A tryptophan on a β-strand offered a broad aromatic surface at this site on the dual specificity phosphatase domain protein from Mycolicibacterium hassiacum. Around it lay further strands, a hydrophobic helix face and loops bearing acidic side chains.

Target sequence: MIRVGTITGGDMTRWPYDDVLHAWWVRPGRLLAGEYPSSLSADTAVRKVRLLVDAGIDTTVDLTEPNELEPYVDALQSAAAERGREIRHVRFPIPDNHVIDHDDYDEILAFLNDEFASGRTVYLHCVGVVRAAPARWSAVC

Starting 70-residue minibinder: DLEEFLEIAFKMFKEFMELIMEELEEFLKDGSGEEDEELEDEILNLLIKFIIIMMKHFKKFRKEMEEDQQ

The predicted pose of the binder on its target:
């Protein structure tokens, strides 16, 4: 009865931190979507993960493949620990040549909806625009 | 230059998604109770699927652009 089933973005909350991390609220207070939250610059990478902690993110859902980009999880968990919090990282990798089928969507959606039902806030990302290519070894000399 | 192009494309995608969310919010304010709640959940799931597909294609697009760039 008190619960409103509308997208409560009726306050129309916009993400005001694009100067640090390109992102947007898909479902305000529940689902934030955006770029891979890292950088080749260690200082910039720390700023991005600290921002996610400050924004109230409880779980990151990572669509990248392992070793595709410089890992951010250690930095994220360190930033969370500074605030006495725990943040989960969960990966649902989508390989470049895979056609996403119904089972792939259903698995991701089921996870997201469980997080929402538990009152947790999720950050969903893939690579985006950030140049975080740790596997881009220096062979390009 | 490539990063500038990708940033513009990502911002366009973001602005488009924000506009869609605003329009859906207005649409849903006119609805009835329980039927609107189920519709909102279905629309949200559809938007999430759309975001996932766009992120996958953006990843593929970026990779192809980097290969063309040498």
């Amino acid at each position: 009865m008190i619960r409103v089933g509308t997208i409560t973005g009726g306050d129309m909350t916009r993400w005001p931190y694009d100067d640090v991390l390109h992102a947007w609220w898909v479902r305000p207070g529940r689902l934030l979507a955006g770029e891979y939250p890292s950088s080749l610059s260690a200082d910039t990478a720390v700023r991005k993960v600290r921002l996610l902690v400050d924004a109230g993110i409880d779980t990151t859902v990572d669509l990248t493949e392992p070793n595709e980009l410089e890992p951010y999880v250690d930095a994220l968990q360190s930033a969370a620990a500074e605030r006495g919090r725990e943040i989960r990282h969960v990966r649902f990798p989508i390989p470049d040549n895979h056609v996403i089928d119904h089972d792939d969507y259903d698995e991701i959606l089921a996870f997201l909806n469980d997080e929402f039902a538990s009152g947790r806030t999720v950050y969903l990302h893939c690579v985006g625009v950030v140049r975080a290519a740790p596997a881009r070894w220096s062979a390009v000399c | 230059d490539l990063e500038e192009f990708l940033e513009i494309a990502f911002k366009m995608f973001k602005e488009f998604m924000e506009l869609i969310m605003e329009e859906l919010e207005e649409f849903l304010k006119d609805g009835s109770g329980e039927e609107d709640e189920e519709l909102e959940d279905e629309i949200l799931n559809l938007l999430i699927k759309f975001i996932i597909i766009m992120m996958k294609h953006f990843k593929k697009f970026r990779k192809e652009m980097e290969e063309d760039q040498q």

All structures and changes in binding described here were computed, and none was checked by experiment. The binder's first helix lay across the target's tryptophan, W24, and nearby H22, while its second ran from target L109 and Y105 toward D96 and the loop spanning C126 to R131.

The first candidate combined M to Q at position 21 with M to L at position 55, and it ranked higher than the starting design. Binder Q21 traded methionine's contact with target V26 for hydrogen bonds to W24 and the W25 backbone, suggesting that an amide suited this strand. Binder L55 retained target H125 but lost L124 and C126. Both replacements entered the running best, their contributions unresolved.

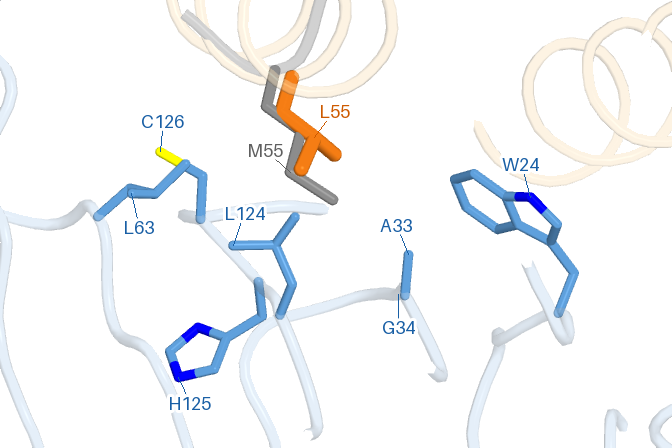
M to L at position 55 near target L124, H125 and C126, with the old side chain gray, the new one orange and target residues blue. Dashes in these pictures mark polar contacts in a single prediction; some don't hold up in repeat predictions, and the text doesn't count them.

With E to L at position 18 and K to F at position 63, predicted binding was unchanged. The leucine rested against target W24 as the glutamate had, and the phenylalanine stayed beside target D96 without the lysine's salt bridge. Neither charge appeared essential, and the running best stood.

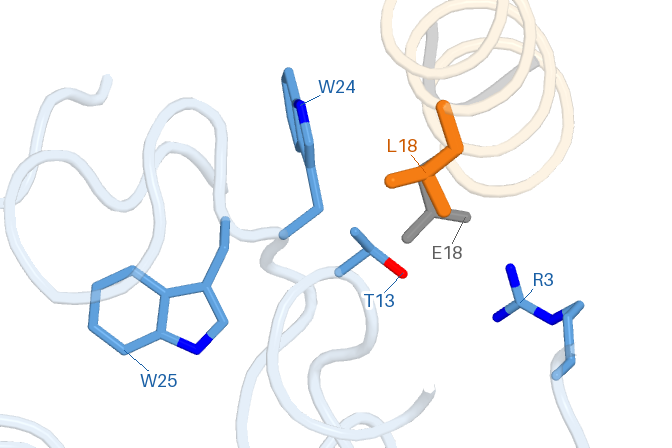
E to L at position 18 near target W24 and W25.

E to D at position 3 and R to L at position 62 were together predicted to be harmless. The shorter acid lost target R131. The leucine remained against target V127 but could not reproduce arginine's hydrogen bonds to the G128 and V130 backbone, which therefore seemed dispensable. Neither was retained.

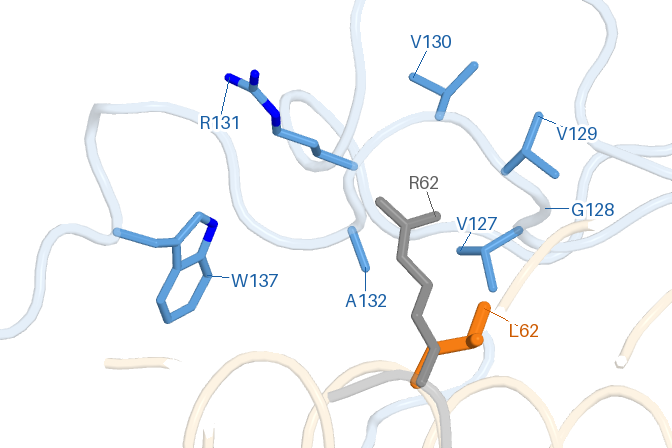
R to L at position 62 near target V127, G128, V130 and R131.

Replacing F with A at both positions 10 and 58 was expected to reduce affinity sharply. Binder F10 had covered target H22, G34, E35, G128 and V129, while binder F58 lay against G128. Without the rings the binder could not be placed reliably, probably because methyl groups left too much space unfilled, and the candidate was discarded.

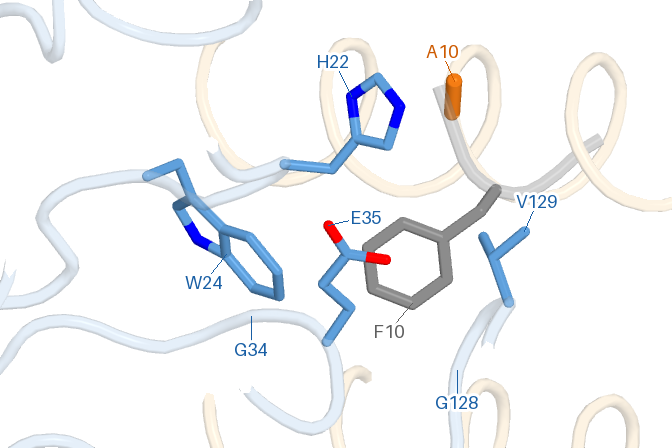
F to A at position 10, laid onto the earlier pose, near target H22, G34, E35 and V129.

A candidate carrying E to P at position 3 and I to L at position 53 ranked level with the running best. The proline had no persistent partner where glutamate had met target R131, and the leucine only grazed target Y105. Both contacts appeared peripheral, and nothing was carried forward.

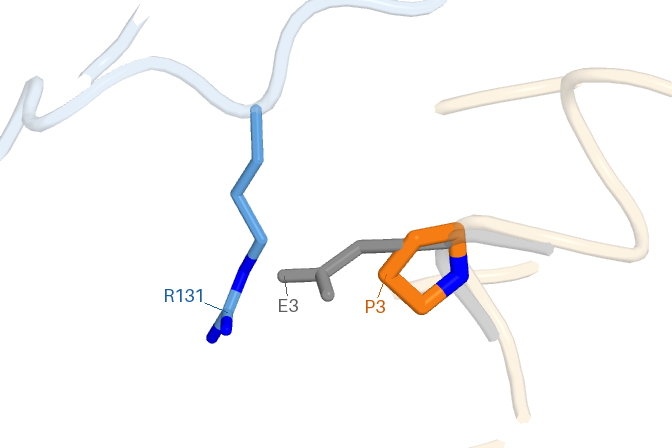
E to P at position 3 near target R131.

Predicted binding was reduced by L to K at position 55 together with R to Q at position 62. The pose shifted, with the lysine leaving target H125 for L63, C126, V127 and the I94 backbone, while the glutamine only brushed G128 and V129. Because leucine had been tolerated at binder position 62, a charge in the largely nonpolar surroundings of position 55 was the likelier cause. Both were dropped.

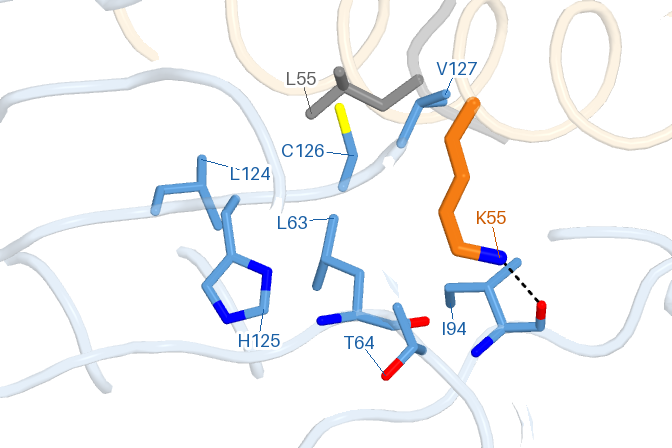
L to K at position 55 near target L63, I94, H125 and C126.

With K to R at position 59 and R to V at position 62, the binder was predicted to bind more tightly. Binder R59 preserved the salt bridges to target E68 and D96 and added hydrogen bonds to the L63 and I94 backbone, while binder V62 touched only target V127. The guanidinium group, able to donate hydrogen bonds in several directions, plausibly suited this acidic region. The pair joined the running best.

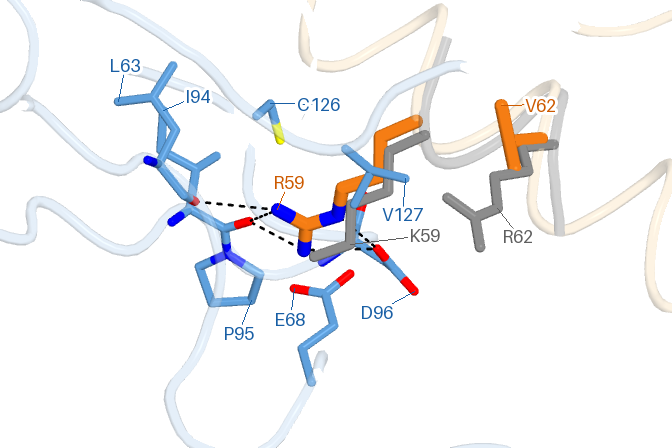
K to R at position 59 and R to V at position 62 near target E68, D96 and V127.

K to R at position 14, K to L at position 56 and E to L at position 66 left predicted binding unchanged. In a shifted pose, binder R14 held the salt bridge to target D18 but lost the A23 backbone bond. Binder L56 exchanged a bond to the target's H98 backbone for contact with C126, and binder L66 lost target R131. None was adopted.

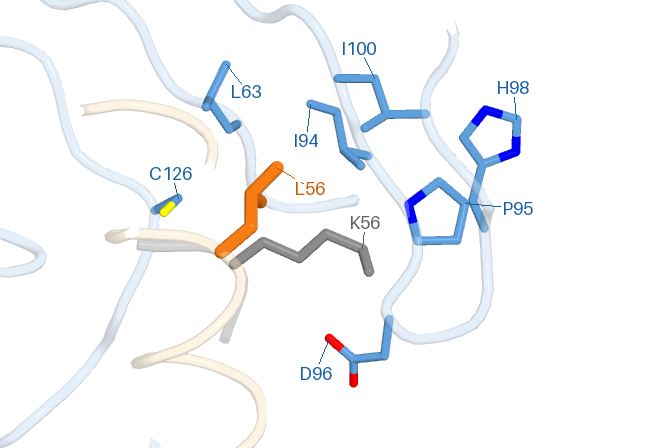
K to L at position 56 near target I94, H98, I100 and C126.

The combination of Q to H at position 21 and E to D at position 25 ranked far lower. Neither new side chain maintained a contact. The glutamate had scarcely reached target I7, so the loss of glutamine's hydrogen bonds to target W24 and W25 was the more probable explanation. The running best was kept.

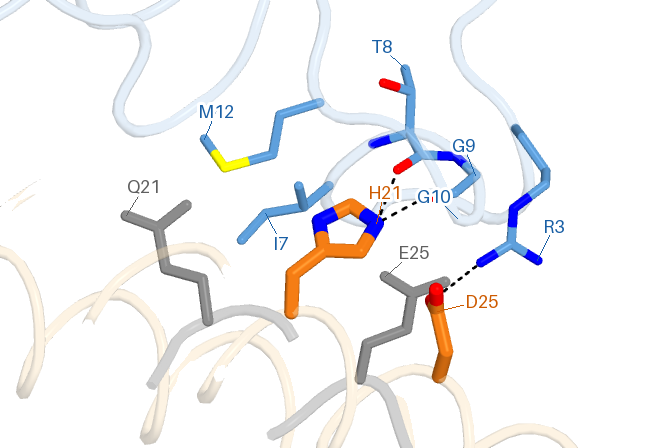
Q to H at position 21 and E to D at position 25, with the old binder laid onto the new pose, near target I7 and M12.

L to W at position 6 with F to N at position 10 was predicted to be harmful. The tryptophan kept target V129 but lost R131, and the asparagine hydrogen-bonded to target E35 while giving up G34 and V129. The pose moved, and binder R59 lost its salt bridge to target E68. A small polar group was apparently a poor substitute for the ring, and the pair was rejected.

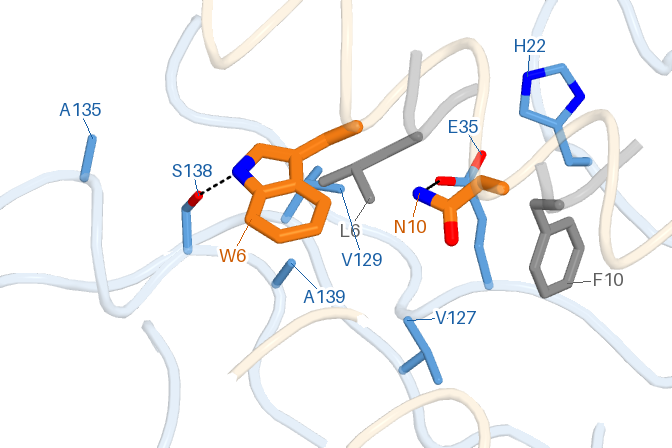
F to N at position 10 and L to W at position 6 near target H22, E35 and V129.

A candidate with L to V at position 6, Q to Y at position 21 and F to Y at position 58 was predicted to bind much more weakly. Binder V6 lost target R131, and binder Y58 moved from target G128 to V127. Binder Y21 lay along target V26, R27 and P28 without the bonds to W24 and W25. As with histidine, a ring seemed unable to stand in for the amide, although neither was tested alone. All three were discarded.

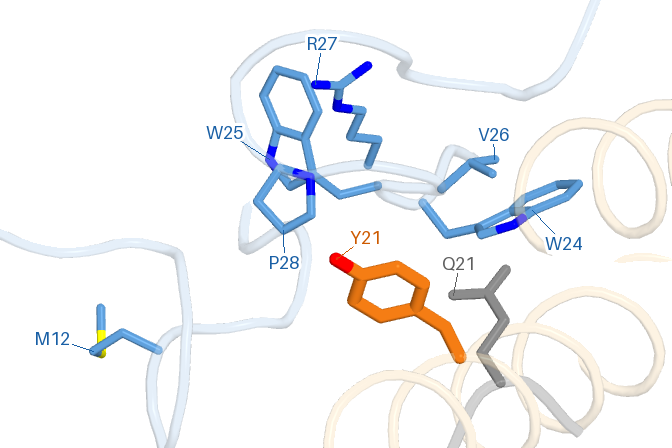
Q to Y at position 21 near target W24, W25, V26 and R27.

Pairing E to Q at position 18 with K to L at position 56 did not alter the ranking appreciably. The glutamine stayed on target W24 without the salt bridge to target R14, and the leucine kept target I94 while losing I100 and the H98 backbone. These polar links seemed to matter little, and the running best remained.

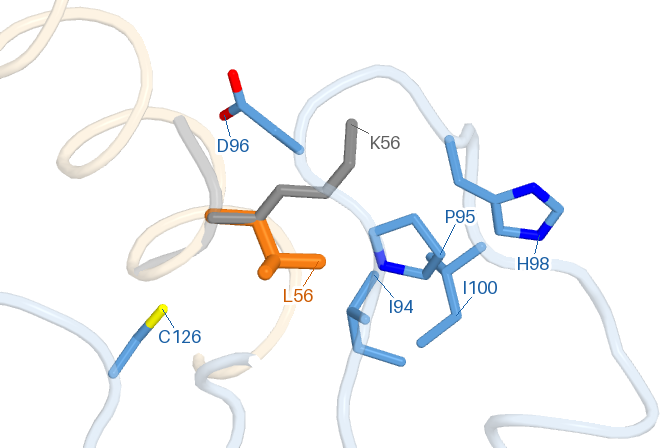
K to L at position 56 near target I94, H98 and I100.

E to Y at position 25, again with K to L at position 56, was expected to enhance affinity. Where glutamate had hardly met the target, the longer tyrosine hydrogen-bonded to the backbone of target V26. The leucine again touched only target I94. Since it had appeared in two neutral candidates, the tyrosine was the likelier source of the gain. Both were carried forward.

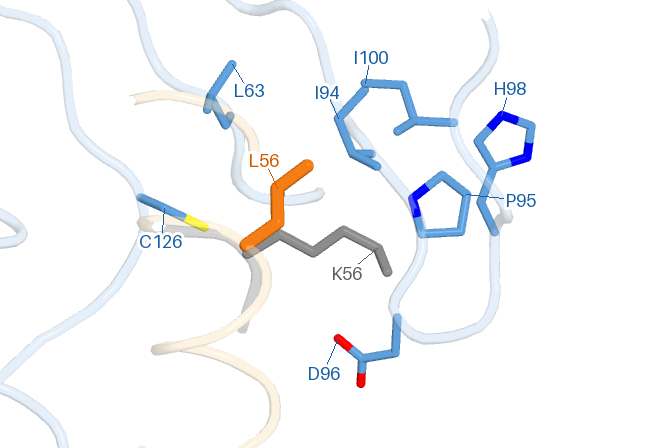
K to L at position 56 near target I94, H98 and I100.

Predicted binding held steady with F to W at position 10, Y to N at position 25 and E to L at position 66. The tryptophan kept target H22, G34 and V129, lost E35 and added W24 and G128, while the other two new residues had no lasting partners. The larger ring may have offset the lost bond to target V26, or that bond may have been less important than it seemed. None was kept.

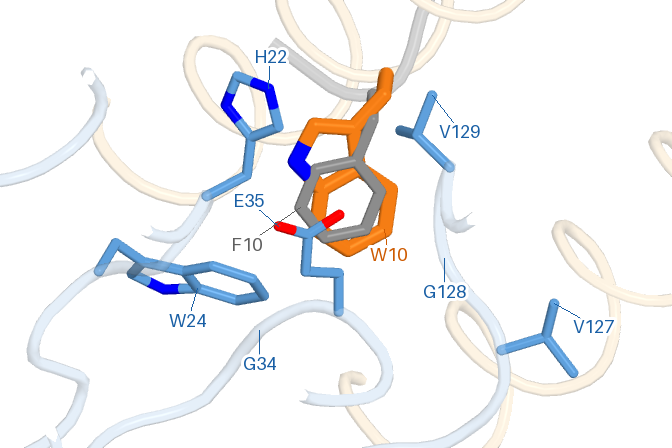
F to W at position 10 near target H22, W24, G34 and V129.

Predicted binding was improved by E to K at position 22, I to T at position 48 and L to M at position 55. Binder K22 had no stable contact. Binder T48 gave up target L31 but retained L109, and its hydroxyl allowed a hydrogen bond to target R27. The restored methionine reached target W24, A33, G34 and C126, where leucine had by then touched only L124. Either the new bond or the fuller packing could have been responsible, and all three entered the running best.

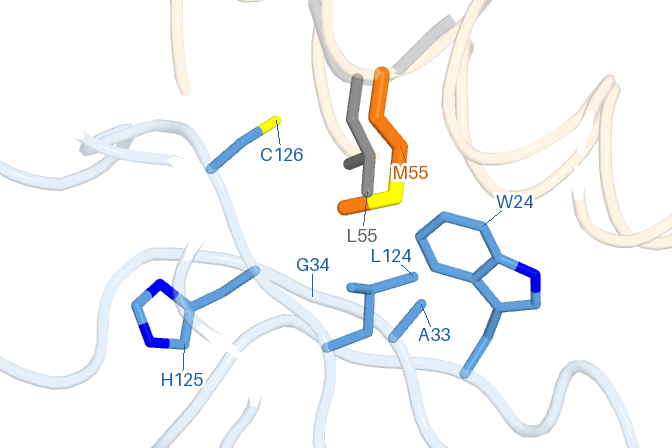
L to M at position 55 near target W24, A33, G34 and C126.

K to R at position 14 and K to E at position 29 were predicted to be harmless. The arginine reproduced lysine's contacts with target D18, A23 and W24, suggesting that either base would serve, and binder position 29 stayed clear of the target. The running best was unchanged.

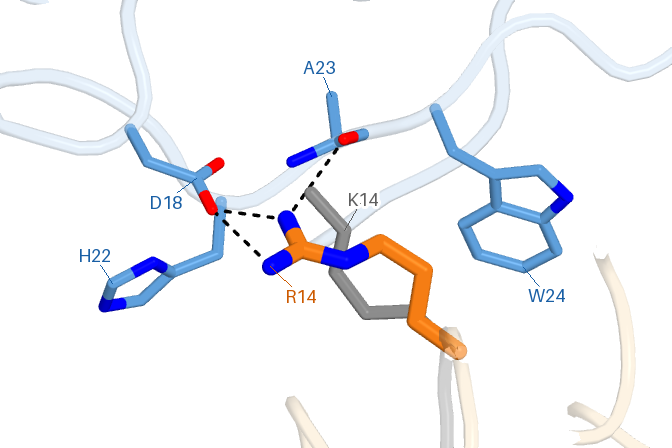
K to R at position 14 near target D18, A23 and W24.

With E to F at position 7 and F to L at position 13, the design ranked lower. The new phenylalanine still lay against target H22 but could not form glutamate's hydrogen bond, and the smaller leucine no longer reached target W24. Either loss might have accounted for the decline, and both replacements were dropped.

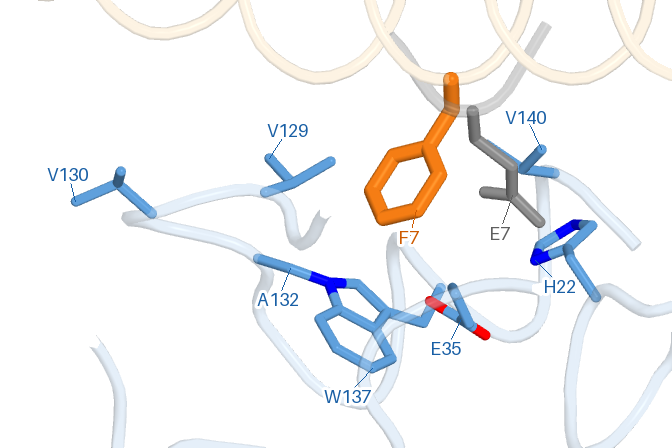
E to F at position 7 near target H22, E35 and V129.

K to F at position 11 and I to M at position 52 left predicted binding about the same. The phenylalanine lost target H22, whereas the methionine added target L63, I108 and L109 to Y105 and L124. The contacts did not explain why this wider packing brought no net benefit, and neither replacement was adopted.

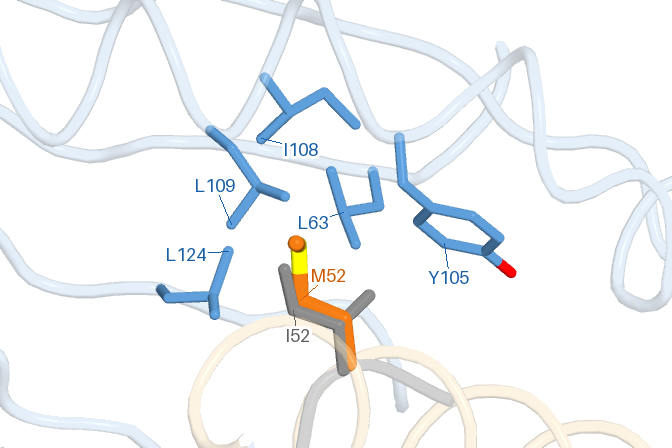
I to M at position 52 near target L63, Y105, I108, L109 and L124.

The best design overall ranked far higher than the start and had a confidently predicted interface. It carried Q21, K22, Y25, T48, L56, R59 and V62, with position 55 returned to its original methionine.

Final binder sequence: DLEEFLEIAFKMFKEFMELIQKELYEFLKDGSGEEDEELEDEILNLLTKFIIIMMLHFRKFVKEMEEDQQ

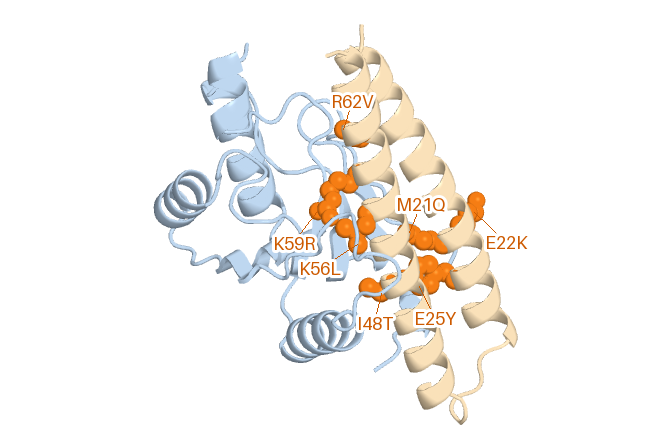
The final complex, with the target pale blue, the binder pale orange and side chains that differ from the start as orange spheres.

Although replacements were always tested in groups, the predictions favored a binder that surrounded target W24 with nonpolar side chains, including F13, M17, I51 and M55, and hydrogen-bonded to its strand through Q21, probably helped by Y25 and T48. They also favored a large aromatic residue at binder position 10 over target G34 and V129, a hydrogen-bonding side chain at position 7 beside target H22, and a base at position 14 facing target D18. Along the second helix, the preferred designs placed a hydrophobic residue at position 52 against target Y105 and arginine at position 59 by the acidic loops, while positions 3, 18, 62 and 63 tolerated some variation. The features to avoid, judging from the candidates that ranked lower, were a ring at position 21, a small residue at position 10, lysine at position 55, and the combined loss of the hydrogen bond at position 7 and the aromatic contact at position 13.